Substitutions in a minibinder against a Cyclobacterium response regulator receiver domain

The starting design was a 92-residue minibinder that laid its β-sheet across a helical face and neighbouring loops of the target, a response regulator receiver domain protein from Cyclobacterium. All structures and binding effects here were computed, not measured, and may be mistaken.

Target sequence: MDKLNILLVEDNEGDVFLISEALEDLNLPLQISFAKDGREAVEFLNSCKKHGVNPTPDLVLLDINLPFKNGQEVLKFIKNSDELRRLPVIMLTTSSNQKDINESYTNHANSYIVKPFGAGGYQEILRKVQLFWLSLVELPSKI

Starting binder: MRTVRAVFEGRRLVVTVQVEGDVDIGKARVVRNSQGEIYLILQIPIPSPDPDEERYRRASWELFEDGSVELVKERETSPYYSKFKKVPIEID

In silico complex, binder last:
């Protein structure tokens, strides 16, 4: 059984913890790559384009509120790249304002999820992400 | 059995952990998430049959301003995320 690769782009340690716990609760063979800011995310993604340096993610969980290069900039980087644009990018962020939602979809985000409260909320949301993105739908071939 | 107490002393959060027996508490962290919720995470290293894979006993609690705590999860596990060369790894 091949490992599913998730790139988590998140600067908040508490959110990383809750998301990681929720992903572990899925009991799937997952590998989680972590980038604490937009610069590290771009470096990781560029390394995936090079022969065998890092495995290409199957799914990207992306926060908007990131230092250096924010999540909208990272999203644009991914979706403006011929090599990367097919990667599913799920925005996972505290922002619920319509401007951020519209901007994300205009920049071709594959979905937009507002972060819940509490560990139970994260467990519920990540289970739904797994059911839809990792079980129900077909994913693009890796690059 | 573990007992966890959390008390705010002014701007400081003081967390007291009482464990049964001679137990190495290992790494303990208190983190605040983007929603403002506070979690205590204890990880105790345990032997791993794969020398390339670290294993832990992990317990976590939500800490509240009134000093109460709520167990979130307790399990055996590996680190939260992968150790890739170009991505920082927070857990050692």
């Amino acid at each position: 059984m091949d490992k599913l690769n998730i790139l988590l782009v998140e600067d908040n340690e508490g959110d990383v913890f809750l998301i990681s716990e929720a992903l572990e609760d899925l009991n799937l063979p997952l590998q989680i790559s972590f980038a604490k800011d937009g610069r590290e995310a771009v470096e990781f993604l560029n390394s995936c384009k090079k022969h065998g340096v890092n495995p290409t993610p199957d799914l990207v969980l992306l926060d908007i509120n990131l230092p250096f290069k924010n999540g909208q900039e990272v999203l644009k980087f991914i979706k403006n790249s011929d090599e990367l644009r097919r990667l599913p990018v799920i925005m996972l962020t505290t922002s619920s304002n319509q401007k951020d939602i519209n901007e994300s979809y205009t920049n071709h985000a594959n979905s937009y999820i507002v972060k819940p409260f509490g560990a139970g909320g994260y467990q519920e949301i990540l289970r739904k992400v797994q059911l839809f993105w990792l079980s129900l739908v077909e994913l693009p071939s890796k690059i | 059995m573990r007992t966890v107490r959390a008390v705010f002393e002014g701007r400081r959060l003081v967390v007291t952990v009482q464990v049964e027996g001679d137990v190495d508490i290992g790494k303990a962290r208190v983190v605040r998430n983007s929603q403002g919720e506070i979690y205590l995470i204890l990880q105790i290293p345990i032997p791993s049959p794969d020398p390339d894979e670290e294993r832990y006993r992990r317990a976590s609690w939500e800490l509240f301003e009134d000093g109460s705590v709520e167990l979130v999860k307790e399990r055996e596990t590996s680190p939260y995320y992968s150790k890739f060369k170009k991505v920082p790894i927070e857990i050692d």

In the middle of the interface, binder Tyr39, Ile41 and Ser60 met target Phe17. To one side, binder residues 31 to 37 ran past target Asn12 to Asp15 and reached the target loop from Lys115 to Gly118. To the other, binder Arg58, Lys73 and Arg75 faced an acidic patch of target Glu21, Glu24 and Asp25.

1. Y80M replaced a binder loop tyrosine that had no stable contact with the target. Predicted binding was essentially unchanged, and the starting design remained the running best. Met80 only grazed target Glu24, probably too lightly to matter.

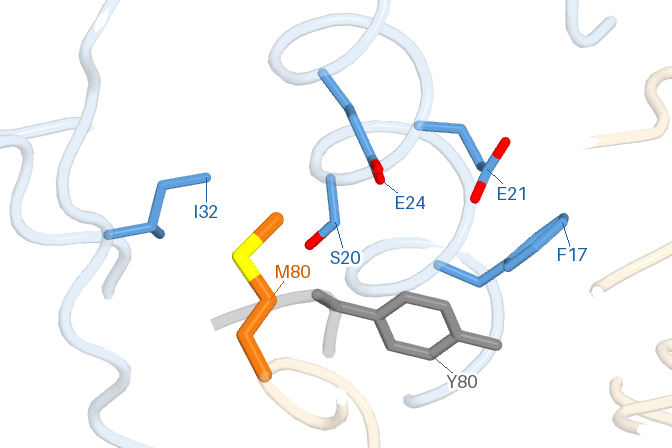
Y80M near target Phe17, Ser20 and Glu24, with the old side chain gray, the new one orange and target residues blue. Throughout, dashed lines are the polar contacts of just the one model drawn; the description keeps to bonds found in a majority of the models.

2. V72I enlarged a strand 6 residue that rested against target Ala119. The variant was level with the running best by the score. Ile72 met the same alanine, so the extra carbon apparently found nothing further to cover.

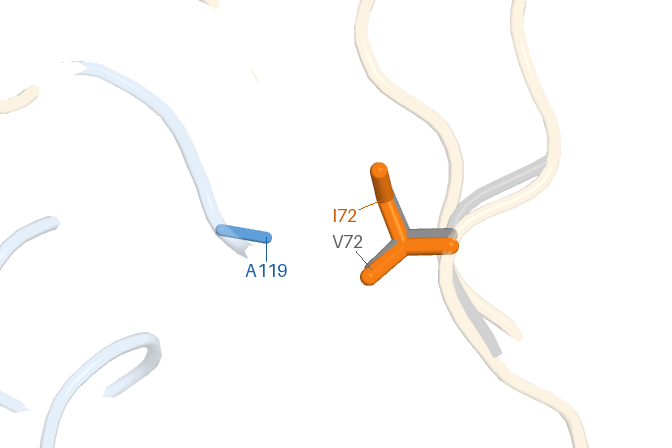
V72I beside target Ala119.

3. Y81F and F84I changed two loop aromatics, neither in lasting contact with the target. Together they gave no clear predicted gain or loss. Phe81 settled against target Ser20, Glu24 and Ile32, Ile84 stayed unengaged, and binder Ser34 gained a hydrogen bond to target Lys115. Added contacts alone did not ensure an improvement.

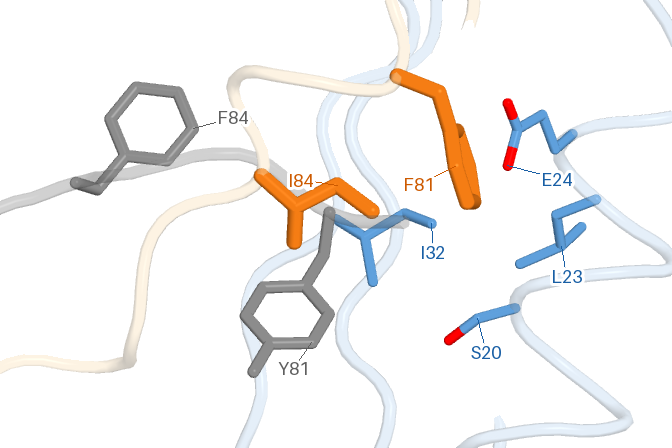
Y81F and F84I near target Ser20, Glu24 and Ile32, with the old binder overlaid on the new pose.

4. E37P replaced a strand 4 glutamate that lay against target Phe117 and hydrogen-bonded to the backbone of target Gly118. The variant was predicted to bind worse. Pro37 lacked that bond and only brushed Phe117; binder Val72 left target Ala119, although binder Phe84 reached target Phe34. The missing bond may have mattered, as may proline's poor fit in a β-strand.

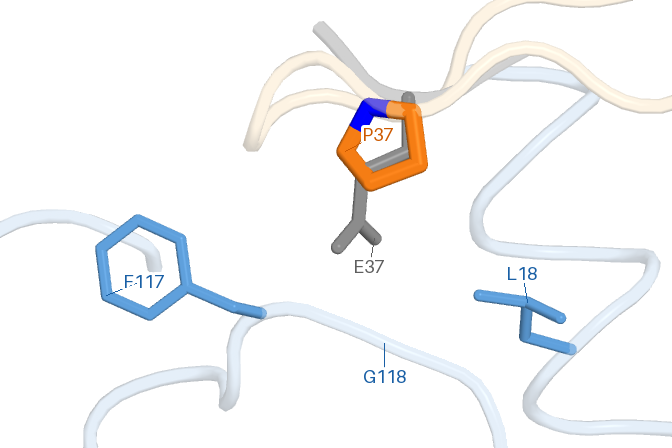
E37P beside target Leu18, Phe117 and Gly118.

5. F84Y added a hydroxyl to a loop residue with no settled target partner. Predicted binding stayed about the same. Tyr84 lay against target Val16 and Phe34, and binder Arg75 gained a salt bridge to target Glu24. These contacts did not explain the lack of benefit.

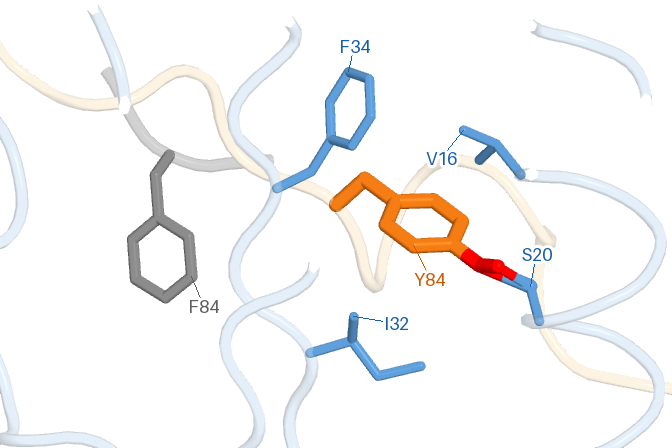
F84Y near target Val16 and Phe34, with the old binder overlaid on the new pose.

6. N33H and V87I were made together. Binder Asn33, on strand 3, sat against target Gly14, Asp15 and Leu18, while binder Val87, in a loop, touched target Phe34 and Phe44. The result was a predicted loss. His33 kept its neighbours and hydrogen-bonded to Asp15, and Ile87 retained only Phe44. Binder Gln35, Glu37 and Val72 lost contacts with target Pro116, Phe117 and Ala119, respectively. The larger ring may have disturbed the fit there, but this variant could not separate the two substitutions.

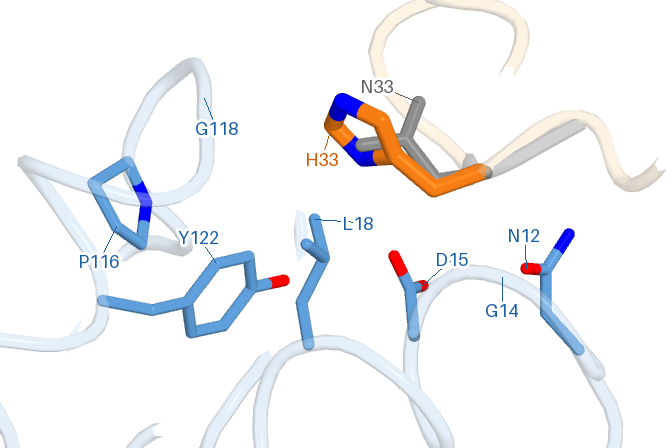
N33H among target Gly14, Asp15, Leu18 and Pro116.

7. Y39I and R75E altered strands 4 and 6. Binder Tyr39 had covered target Phe17 and Leu18, and binder Arg75 had formed salt bridges with target Glu21 and Asp25. This was a far poorer predicted binder. It could not be placed reliably on the target, so no new contacts could be read. Reduced hydrophobic cover and a carboxylate facing an acidic patch were both plausible causes.

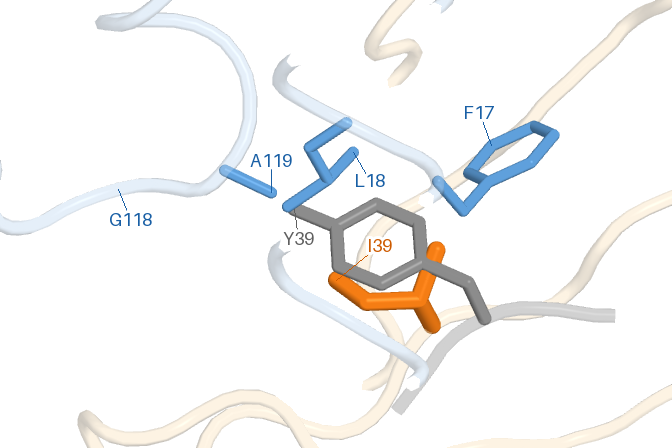
Y39I with target Phe17, Leu18, Gly118 and Ala119.

8. E37W put a bulky aromatic in place of the glutamate that touched target Phe117 and bonded to the Gly118 backbone. It was inferior by the score. Trp37 leaned on Gly118 without a hydrogen bond, and binder Gln35 lost its bond to the target Lys115 backbone, though contacts appeared elsewhere. Proline and tryptophan both gave up the Gly118 bond, suggesting that it was useful.

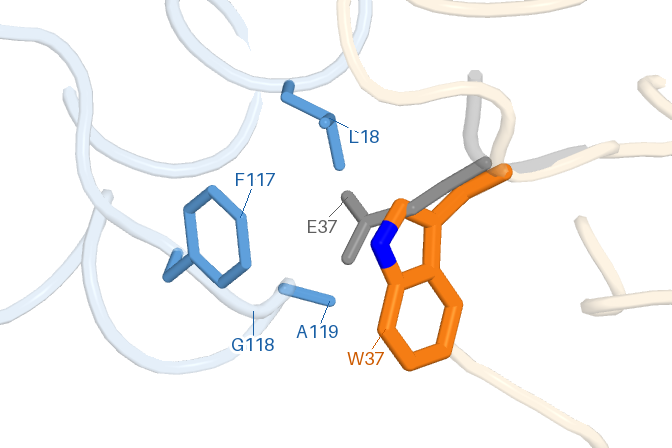
E37W beside target Phe117, Gly118 and Ala119.

9. S34K replaced a loop serine whose backbone and side chain both hydrogen-bonded to target Asp15. The variant was predicted to bind about as well as the running best. Lys34 kept the backbone bond and formed salt bridges with target Glu10, Asp11 and Asp63, but also approached target Lys115. That like charge, and the cost of stripping water from charged groups, may have cancelled the benefit.

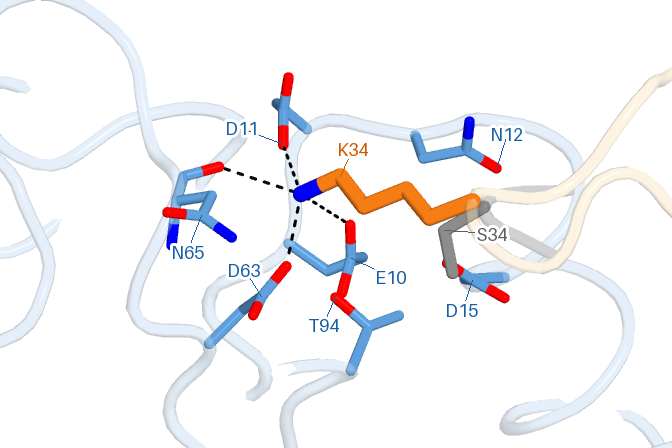
S34K among target Glu10, Asp11, Asp15 and Asp63.

10. N33H, this time alone, replaced the asparagine nestled against target Gly14, Asp15 and Leu18. It made a poorer predicted binder. His33 bonded to Asp15 but no longer touched Gly14, and the binder's links to target Pro116 and Ala119 disappeared again. Histidine was thus enough for a predicted loss without V87I, perhaps because its ring was too large for the site.

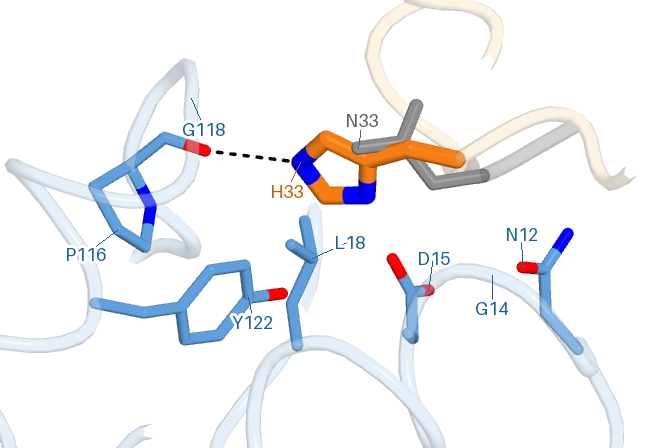
N33H beside target Gly14, Asp15 and Leu18.

11. Q35K changed a loop glutamine that bonded to the backbones of target Lys115 and Pro116 and touched target Phe117. By the score it was neither superior nor inferior, so the starting design was still the running best. Lys35 kept the Lys115 bond and lay along Lys115 and Phe117. The Pro116 bond therefore seemed replaceable.

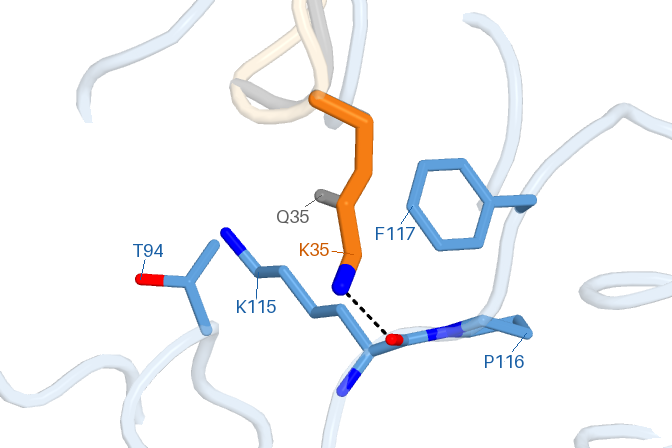
Q35K beside target Lys115, Pro116 and Phe117.

12. N33T and Q35Y replaced the asparagine against target Gly14, Asp15 and Leu18 and the glutamine bonded to target Lys115 and Pro116. The pair gave a predicted gain and became the running best. Thr33 rested on Gly14 and Leu18, while Tyr35 spread over target Thr94, Lys115, Pro116 and Phe117 and kept the Lys115 backbone bond. Broader aromatic cover, a compact threonine, or both may have helped. Binder Val72 left target Ala119 here too, so that separation alone probably did not explain the earlier losses.

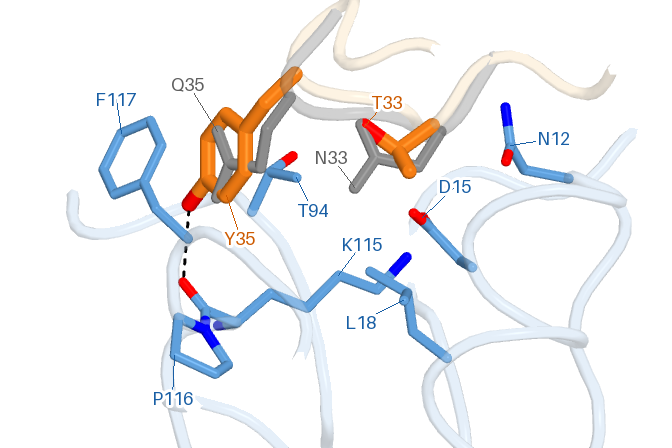
N33T and Q35Y with target Leu18, Thr94, Lys115, Pro116 and Phe117.

13. G26E, added to N33T and Q35Y, replaced a loop glycine that had no persistent target contact. The variant was predicted to bind far better and was carried forward as the running best. Glu26 did not engage the target either, but the binder shifted, bringing its Phe84 against target Glu13 and its Lys85 backbone into a hydrogen bond with the same residue. Replacing a flexible glycine may have favored a better-seated conformation, although the contacts left the size of the effect unexplained.

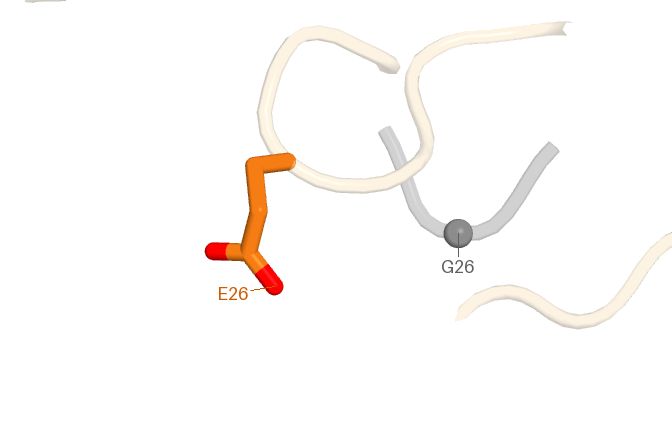
G26E with the old binder overlaid on the new pose and no target residue near enough to draw.

14. V31Q and I41Y changed a strand 3 valine against target Glu13 and Gly14 and a strand 4 isoleucine against target Phe17. The variant was inferior to the running best by the score. Gln31 touched Glu13 but not Gly14, and Tyr41 still met Phe17. Compact, β-branched side chains may have suited this close approach of sheet and helix better, though neither substitution was tested alone.

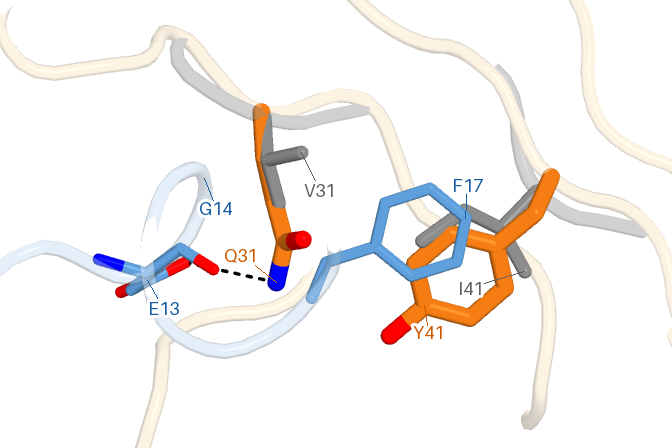
V31Q and I41Y beside target Glu13, Gly14 and Phe17.

15. Y39Q and R75F replaced the tyrosine over target Phe17 and Leu18 and the arginine that now paired with target Glu21, Glu24 and Asp25. A predicted loss followed. Gln39 only skimmed Leu18 and Glu21, and Phe75 lay on Glu21 and Glu24 without salt bridges. The pose moved, with binder Arg29 reaching target Glu13 and Phe17 while binder Tyr35 left target Thr94 and Lys115. As in variant 7, lost hydrophobic cover and lost charge pairing could each have contributed.

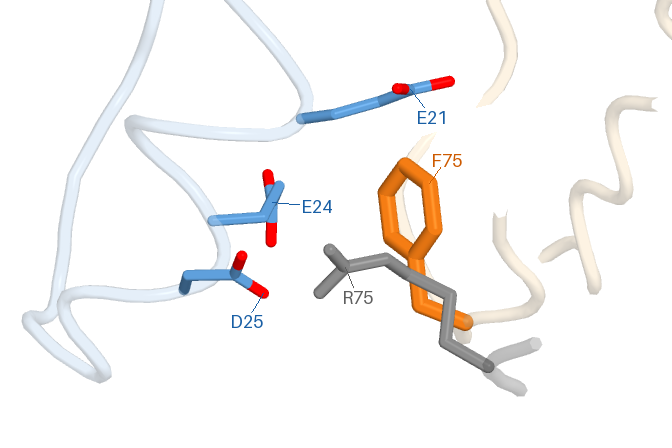
R75F facing target Glu21, Glu24 and Asp25.

16. Y39F removed the hydroxyl from the tyrosine covering target Phe17 and Leu18. Predicted binding held level, and the running best kept Tyr39. Phe39 covered the same pair, suggesting that the ring mattered more than the hydroxyl. Elsewhere, binder Tyr80 and Tyr81 gained hydrogen bonds to target Ser20 and the Phe17 backbone, respectively.

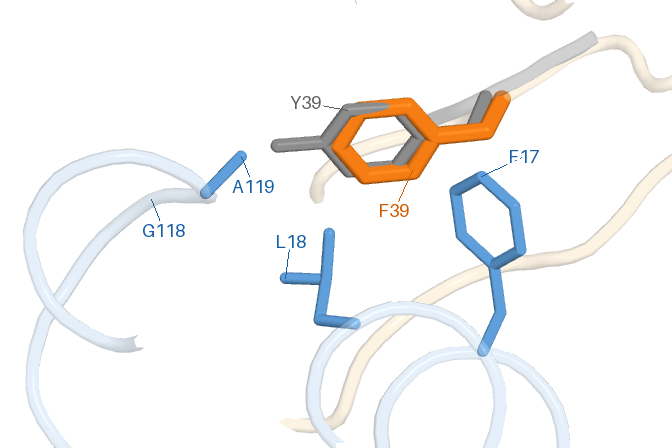
Y39F beside target Phe17 and Leu18.

The best design overall was variant 13, carrying G26E, N33T and Q35Y. It was a far better predicted binder than the starting design, with a confidently modelled interface.

Final binder: MRTVRAVFEGRRLVVTVQVEGDVDIEKARVVRTSYGEIYLILQIPIPSPDPDEERYRRASWELFEDGSVELVKERETSPYYSKFKKVPIEID

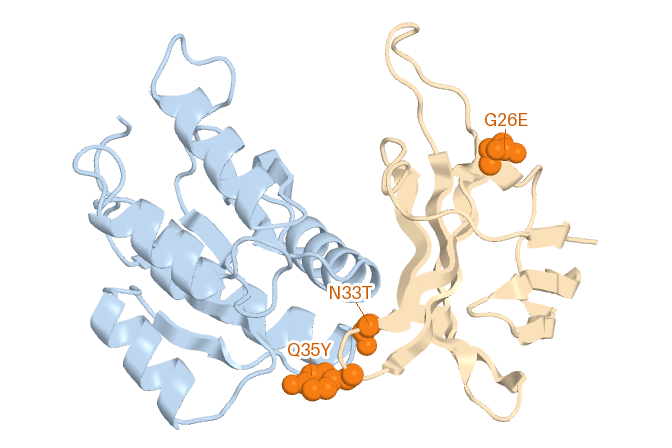
The final complex, with the target pale blue, the binder pale orange and side chains that differ from the start as orange spheres.

Against this target, the predictions favored hydrophobic cover for target Phe17 and Leu18, with tyrosine or phenylalanine at binder position 39 and Ile41 alongside, and positive charge from binder Arg58, Lys73 and Arg75 opposite target Glu21, Glu24 and Asp25. Support for these came mostly from contacts and paired substitutions. They also favored compact residues at binder positions 31 and 33 against target Gly14, with Thr33 accompanied by Tyr35 across the target's Lys115 loop, and a residue at binder position 37 able to hydrogen-bond to the target Gly118 backbone. Away from the contact surface, glutamate was strongly preferred to glycine at binder position 26.

Within the binder, the predictions argued against histidine at 33, proline or tryptophan at 37, larger polar residues at 31 and 41 together, and giving up both the ring at 39 and the positive charge at 75. Extra contacts from substitutions at 34, 80, 81 and 84 brought no clear predicted gain.